# Side-chain recognition on a MaoC-like protein from Blastochloris

An arginine, with its long arm and positively charged tip, stands beside a patch of small residues on the β-strands of a MaoC-like domain-containing protein from Blastochloris. That surface is the target of a 64-residue helical minibinder. None of the binders here has been made or assayed; all structures and binding effects are computed.

Target sequence: MTSTADSLQPSWPEAASPKPLWPHPGDRFEKTFTFSAAEISDFATRCGDTNPLHHDADYAANSRFRGLIACGPHTSAVFIALIANWFARDWEIIGQEFQVRFDQAVRVDTPVRMAWTVAEIDTNSAGTRAKLVVTGAAVDPAGRPVLTGRASVVLWAKAG

Starting binder: GIKERIQQLYERLMRLEAQLLAAELKARQTGNYAGYAPRIASLKAQIYETARQLAQAREEEARQ

Here is the predicted structure of the unmutated complex.
């Protein structure tokens, strides 16, 4: 008796189509991040940022933010790195320009959902590189924007 | 002019992305995926169309 369980499945699961050579407009990726007190303080320390809103829980609890907040360079670095991490899976990538707006403070231990969409792609005639523009946002658990931005990056096929 | 149109299209994309994230979050929090599905689909379609318009505007800018 030979099992043909695979032949009993509908044809729904099929081999993934070959990956396109380049990303295309409308491609979208996202990830949720949470910023712990230790991470916030460690990052601010590496930046030389001594603002007690990033380091002193008692001070921050008595502030208008009612708790520690991540510094802007920290939240923007995580937001931008999502681009690099996503595309580096399949391409070599170099960032060219980033613009980020800080719409709201990012509170300690608060999940922030970040997403980017490919807005433009411009490939060279040789097909060896692509310039991309991505636009994105990050929202808090209430759905309010905490970051908005755009970036330009260049992709090349991986060596080898 | 064309530069102003390109800027408006970028701003619209950023707003639409935030709206999409918010709608997806609400669907997850409420468990009402069916109720949010038409809005989510509409927002994704608007993002795609806005990105297409941006590509056209950038081509027009390059010809000037």
């Amino acid at each position: 008796m030979t099992s043909t369980a695979d032949s009993l499945q509908p044809s729904w699961p099929e081999a993934a189509s070959p990956k396109p050579l380049w990303p295309h407009p409308g491609d979208r990726f996202e990830k949720t991040f949470t910023f712990s007190a230790a991470e916030i303080s460690d990052f601010a320390t590496r930046c030389g940022d001594t603002n007690p809103l990033h380091h002193d829980a008692d001070y921050a609890a008595n502030s208008r933010f009612r708790g520690l907040i991540a510094c802007g360079p920290h939240t923007s670095a995580v937001f931008i790195a999502l681009i690099a991490n996503w595309f580096a899976r399949d391409w070599e990538i170099i960032g060219q320009e980033f613009q980020v707006r800080f719409d709201q403070a990012v509170r300690v231990d608060t999940p922030v959902r970040m997403a980017w969409t490919v807005a433009e792609i411009d490939t060279n005639s040789a097909g060896t590189r692509a310039k991309l523009v991505v636009t994105g946002a990050a929202v808090d658990p209430a759905g309010r924007p905490v970051l908005t931005g755009r970036a330009s990056v260049v992709l090349w096929a991986k060596a080898g | 002019g064309i530069k102003e149109r390109i800027q408006q299209l970028y701003e619209r994309l950023m707003r639409l992305e935030a709206q999409l994230l918010a709608a997806e979050l609400k669907a997850r929090q409420t468990g009402n995926y069916a109720g949010y599905a038409p809005r989510i689909a509409s927002l994704k379609a608007q993002i795609y169309e806005t990105a297409r318009q941006l590509a056209q505007a950038r081509e027009e800018e390059a010809r000037q």

The arginine is target R28, which forms salt bridges with binder E17 and E24. The binder's first helix crosses the strands from target E120 to the loop holding P141, while its second helix meets target A119 and E120. Each candidate carries one or more replacements and is compared with the working design, the best so far.

## Q29→M

Q29→M is predicted to destabilize the complex. Binder Q29 hydrogen-bonds to the backbone of target P141, a role methionine is poorly equipped to fill. The candidate cannot be placed reliably on the target, so the lost bond is only a plausible cause. Glutamine stays.

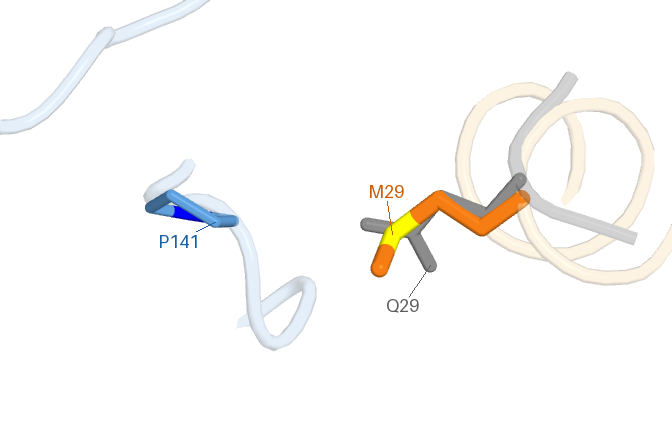
Q29→M near target P141, with the old side chain gray, the new one orange and target residues blue. Dashes in these pictures mark polar contacts in a single prediction; the text follows the consensus of the predictions, so the two can differ.

## A18→V

The calculation strongly favors A18→V. Alanine only grazes target A137, V139 and P145, whereas valine rests against P145. Its extra methyl groups probably fill spare room in this nonpolar patch. Binder Y10 also settles against target E120, and V18 enters the working design.

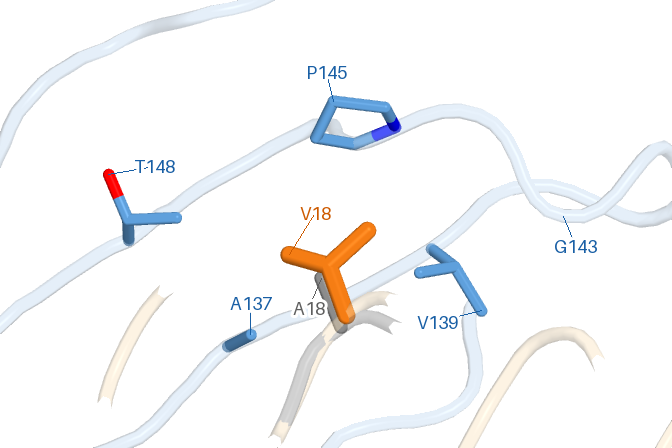
A18→V among target A137, V139 and P145.

## Y10→F

Y10→F is expected to reduce affinity sharply. Tyrosine lies against target E120, V133 and R150 and hydrogen-bonds to E120. Phenylalanine lacks only the hydroxyl, yet no dependable binding mode emerges, suggesting that this polar group helps locate the helix. Tyrosine is retained.

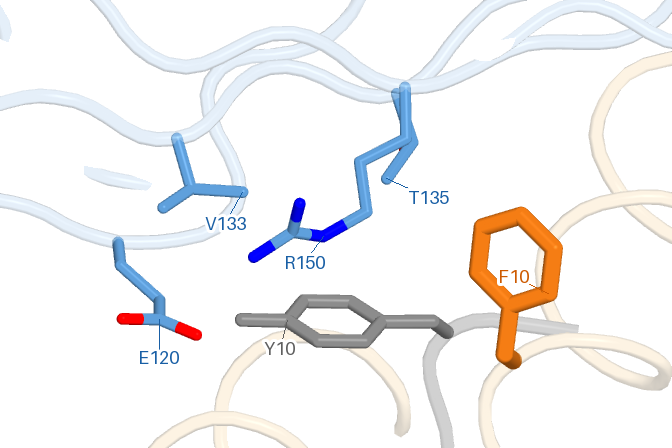
Y10→F beside target E120, V133 and R150.

## Q7→F, E24→D and A51→G

Together, Q7→F, E24→D and A51→G are strongly disfavored by the calculation. F7 loses glutamine's light touch on target R150, and G51 loses alanine's on target P25. The shorter D24 pairs with target R113 instead of R28, while remaining near the negative charge of target E30. Any of these could contribute, and none is kept.

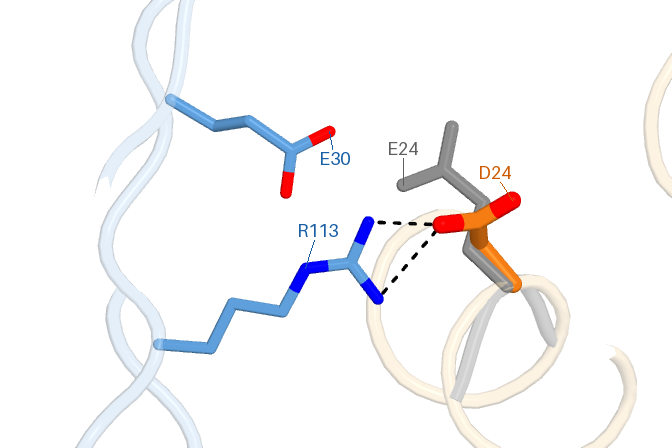
E24→D near target E30 and R113, with the old binder superimposed on the new pose.

## L13→K

L13→K is predicted to diminish binding greatly. Leucine covers target A119 and T135; lysine keeps the A119 contact and hydrogen-bonds to T135 and the T117 backbone. However, binder E17 loses its salt bridge to target R28. The new bonds may not repay that loss and the cost of partly burying a charge. Leucine remains.

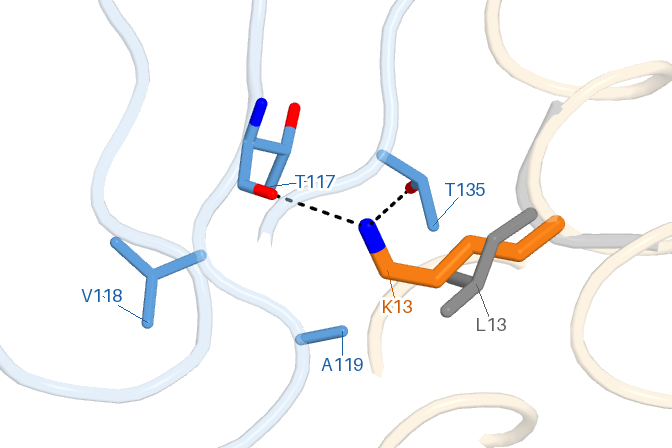
L13→K beside target T117, A119 and T135.

## A51→E

With A51→E, predicted affinity is essentially unchanged. Alanine skims target P25 and A119, while glutamate leans on P25 and hydrogen-bonds to the backbone of target G26. Drawing a carboxylate away from water may offset these gains. The replacement is not adopted.

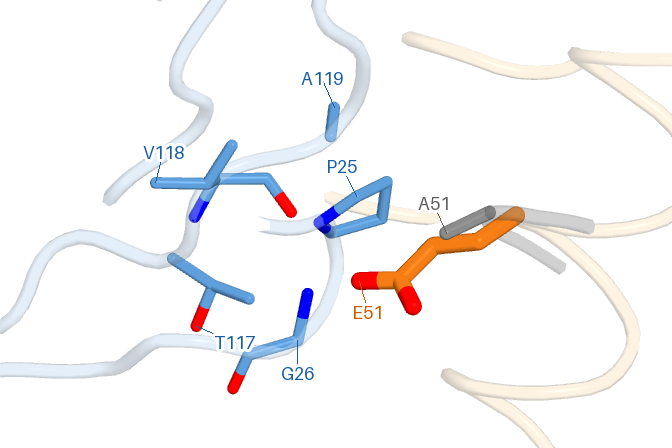
A51→E near target P25, G26 and A119.

## Q7→E, R15→Q and R28→E

The combination of Q7→E, R15→Q and R28→E is expected to enhance affinity. Binder R28 sat near the like charge of target R113, and glutamate turns that repulsion into a salt bridge. E7 upgrades a faint contact with target R150 to another salt bridge, and binder E11 pairs with target R101. Position 15 has no stable target contact before or after.

Better charge matching is the likely explanation, though the individual contributions cannot be separated. All three replacements join the working design.

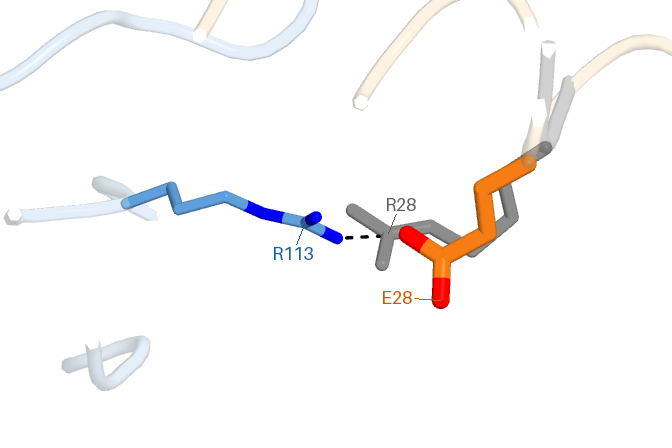
Binder R28→E facing target R113.

## L54→K

The calculation disfavors L54→K. Leucine rests against target E120, and lysine forms a salt bridge with it. Meanwhile binder Y10 loses both its hydrogen bond and its packing with E120, so the new ion pair appears to displace a more useful interaction. L54 stays.

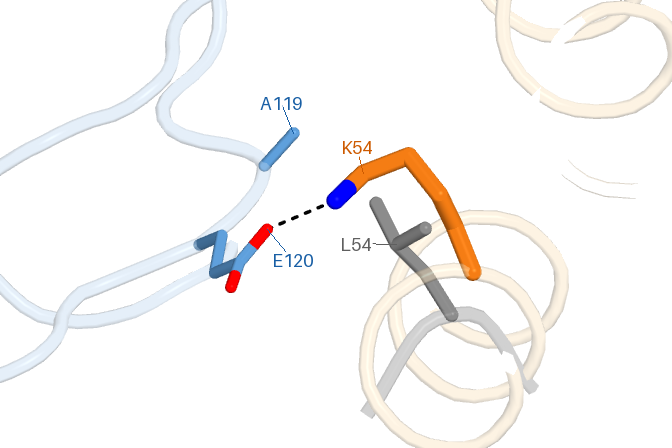
L54→K beside target A119 and E120.

## A51→I

A51→I is predicted to stabilize the complex. Where alanine just reaches target A119, isoleucine fits against both A119 and P25. It probably buries nonpolar surface without the desolvation cost of the glutamate tried here. Although binder L21 loses contact with target A138, I51 is carried forward.

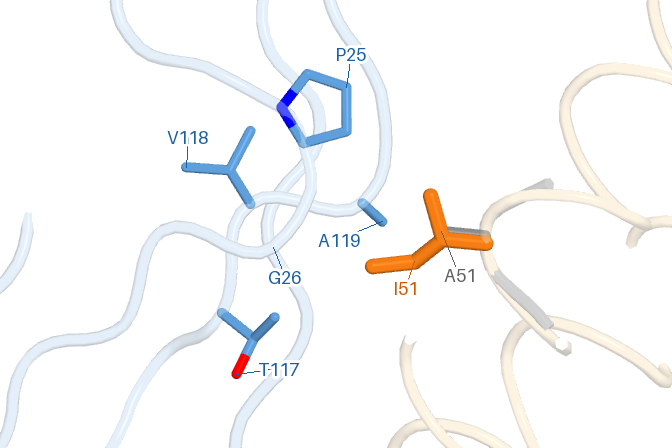
A51→I between target P25 and A119.

## A22→F

A22→F makes little difference to predicted binding. Both side chains meet target G143, and the ring finds no additional partner, so its bulk seems to go unused. The working design keeps alanine.

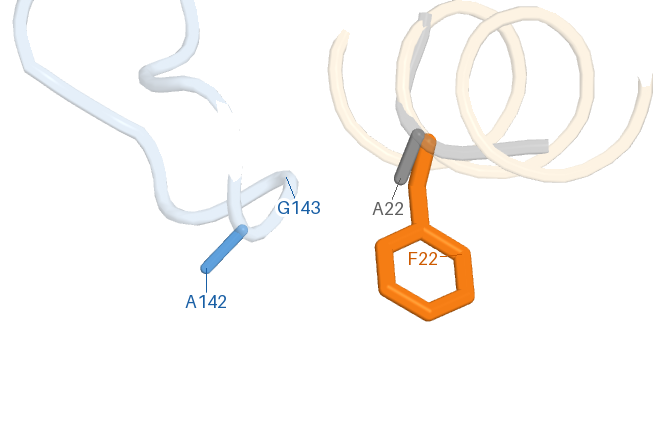
A22→F next to target A142 and G143.

## Y10→N

Y10→N is expected to reduce affinity. Asparagine still touches target R150 but gives up target V133 and E120, including the hydrogen bond. Like phenylalanine, it presumably cannot deliver a donor to E120, though the contacts do not explain why its penalty is milder. Y10 remains.

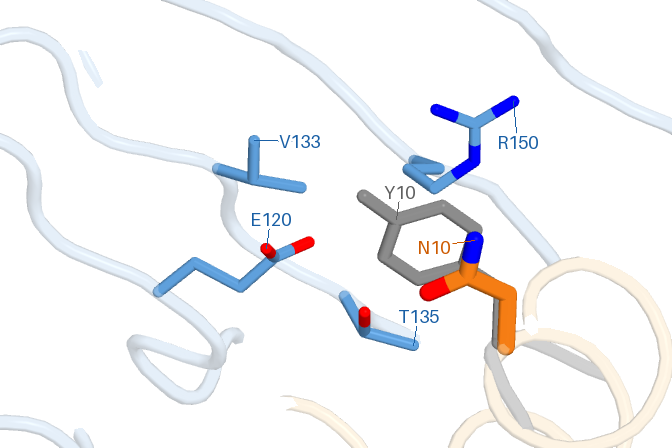
Y10→N near target E120, V133 and R150.

## L20→I, E24→A and I51→L

Applied together, L20→I, E24→A and I51→L are predicted to diminish binding. I20 only brushes target R28, which leucine pressed against, and A24 forfeits the salt bridge to that arginine. L51 keeps isoleucine's contacts with target P25 and A119. A looser hold on R28 is a reasonable but unproven cause, and the set is discarded.

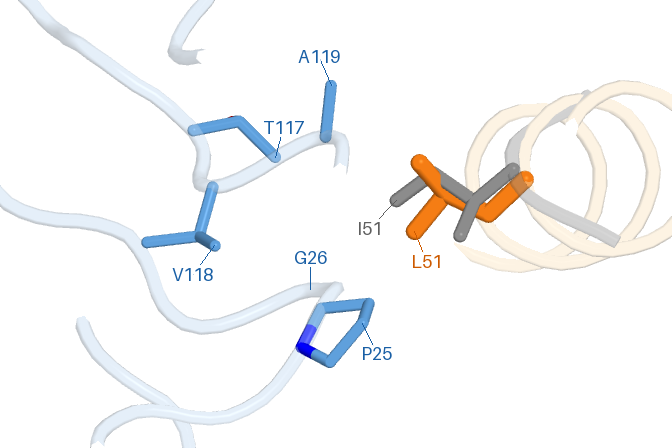
I51→L between target P25 and A119.

## E7→W, L13→T and L21→A

E7→W, L13→T and L21→A are jointly predicted to destabilize the complex severely. W7 lies against target R150 without the salt bridge, while T13 still meets target T135. Shrinking L21 abandons target R113, A115 and A137, leaving only V139, and binder E17 also loses packing. A hollowed interface and the missing ion pair may both matter. None of these replacements is kept.

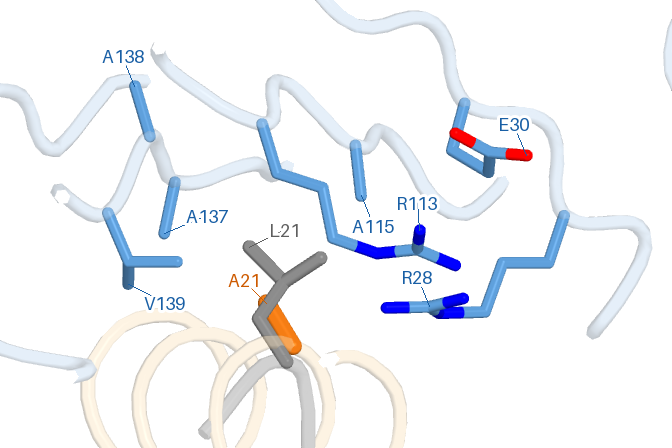
L21→A over target R113, A115, A137 and V139.

## L25→V

The calculation is about neutral toward L25→V. Valine preserves leucine's contact with target P141 and adds target R113, which also pairs with binder E24. The added contacts bring no clear benefit, suggesting that either nonpolar side chain serves. Leucine stays.

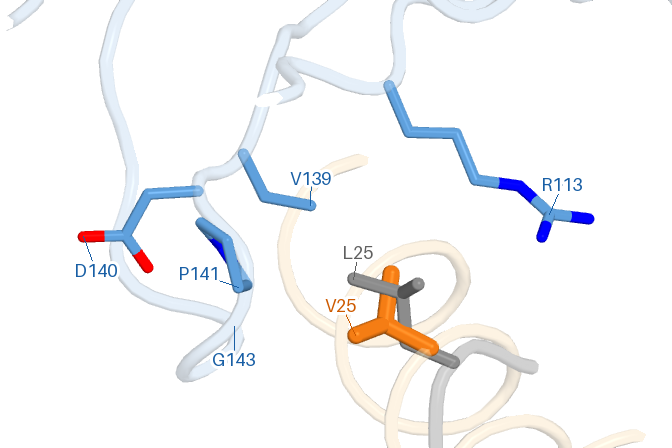
L25→V near target R113 and P141.

## L54→F

L54→F is disfavored by the calculation. Leucine now touches target A119 and E120, but phenylalanine keeps only E120. As with lysine, binder Y10 loses packing against E120, so leucine may best suit the space beside the tyrosine. It is retained.

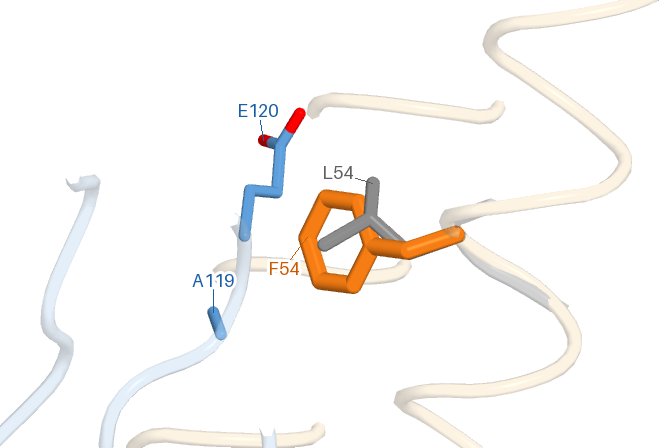
L54→F beside target A119 and E120.

## E7→F, E17→W and V18→L

Combining E7→F, E17→W and V18→L is expected to reduce affinity greatly. F7 loses the salt bridge to target R150 and finds no lasting partner. W17 touches target R28 and T117 but sacrifices glutamate's salt bridge and hydrogen bond to them, along with contacts to target A115, G136 and A137. L18 adds target A137 and T148 to valine's P145 contact. The polar losses probably dominate, although no replacement is isolated. The working design stands.

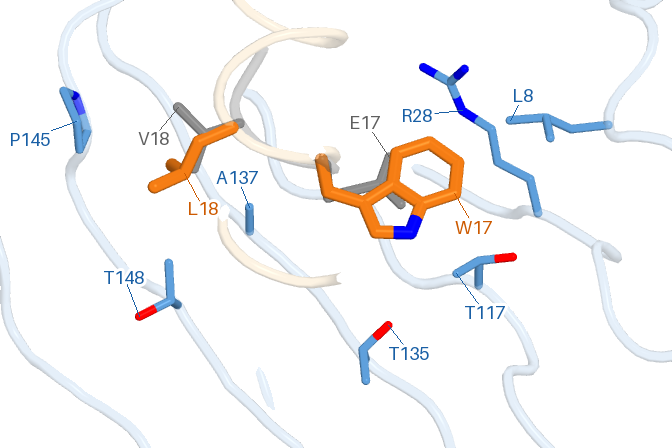
E17→W and V18→L near target R28, T117, A137, P145 and T148.

## The resulting design

The best design carries Q7→E, R15→Q, A18→V, R28→E and A51→I. The calculation strongly favors it over the starting binder and models its interface with confidence.

Final binder: GIKERIEQLYERLMQLEVQLLAAELKAEQTGNYAGYAPRIASLKAQIYETIRQLAQAREEEARQ

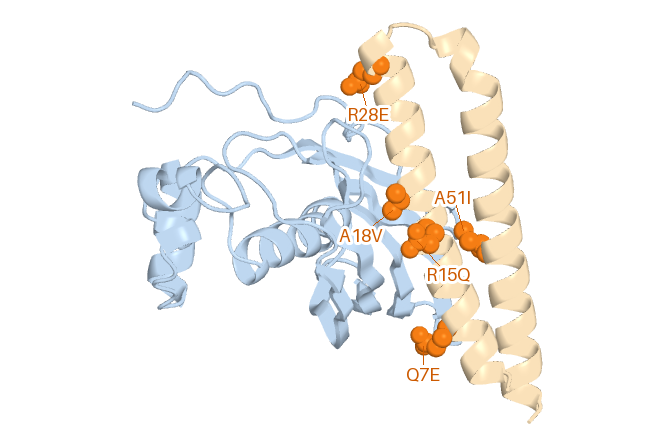
The final complex, with the target pale blue, the binder pale orange and side chains that differ from the start as orange spheres.

## What this target wants

The predictions favor an aliphatic center on the binder: L13 and M14 over target T135, L21 over target A115, A137 and V139, and V18 against target P145. Moving from alanine to a branched nonpolar side chain helps at position 18 and at position 51, where isoleucine spans target P25 and A119.

Around this center, they favor glutamates facing the target's arginines: binder E7 with R150, E11 with R101, E17 and E24 with R28, and E28 with R113. That evidence comes from grouped replacements and modelled contacts. Single replacements support binder Y10 at target E120, with L54 alongside, and binder Q29 at the backbone of target P141. Positions 22 and 25 tolerate the alternatives tried.

The calculations argue against lysine at binder position 13, lysine or phenylalanine at 54, and giving up the hydrogen bonds of Y10 or Q29. Less directly, they discourage shrinking L21 or trading paired glutamates for aromatic rings. A new contact is worth judging by what it costs its neighbors.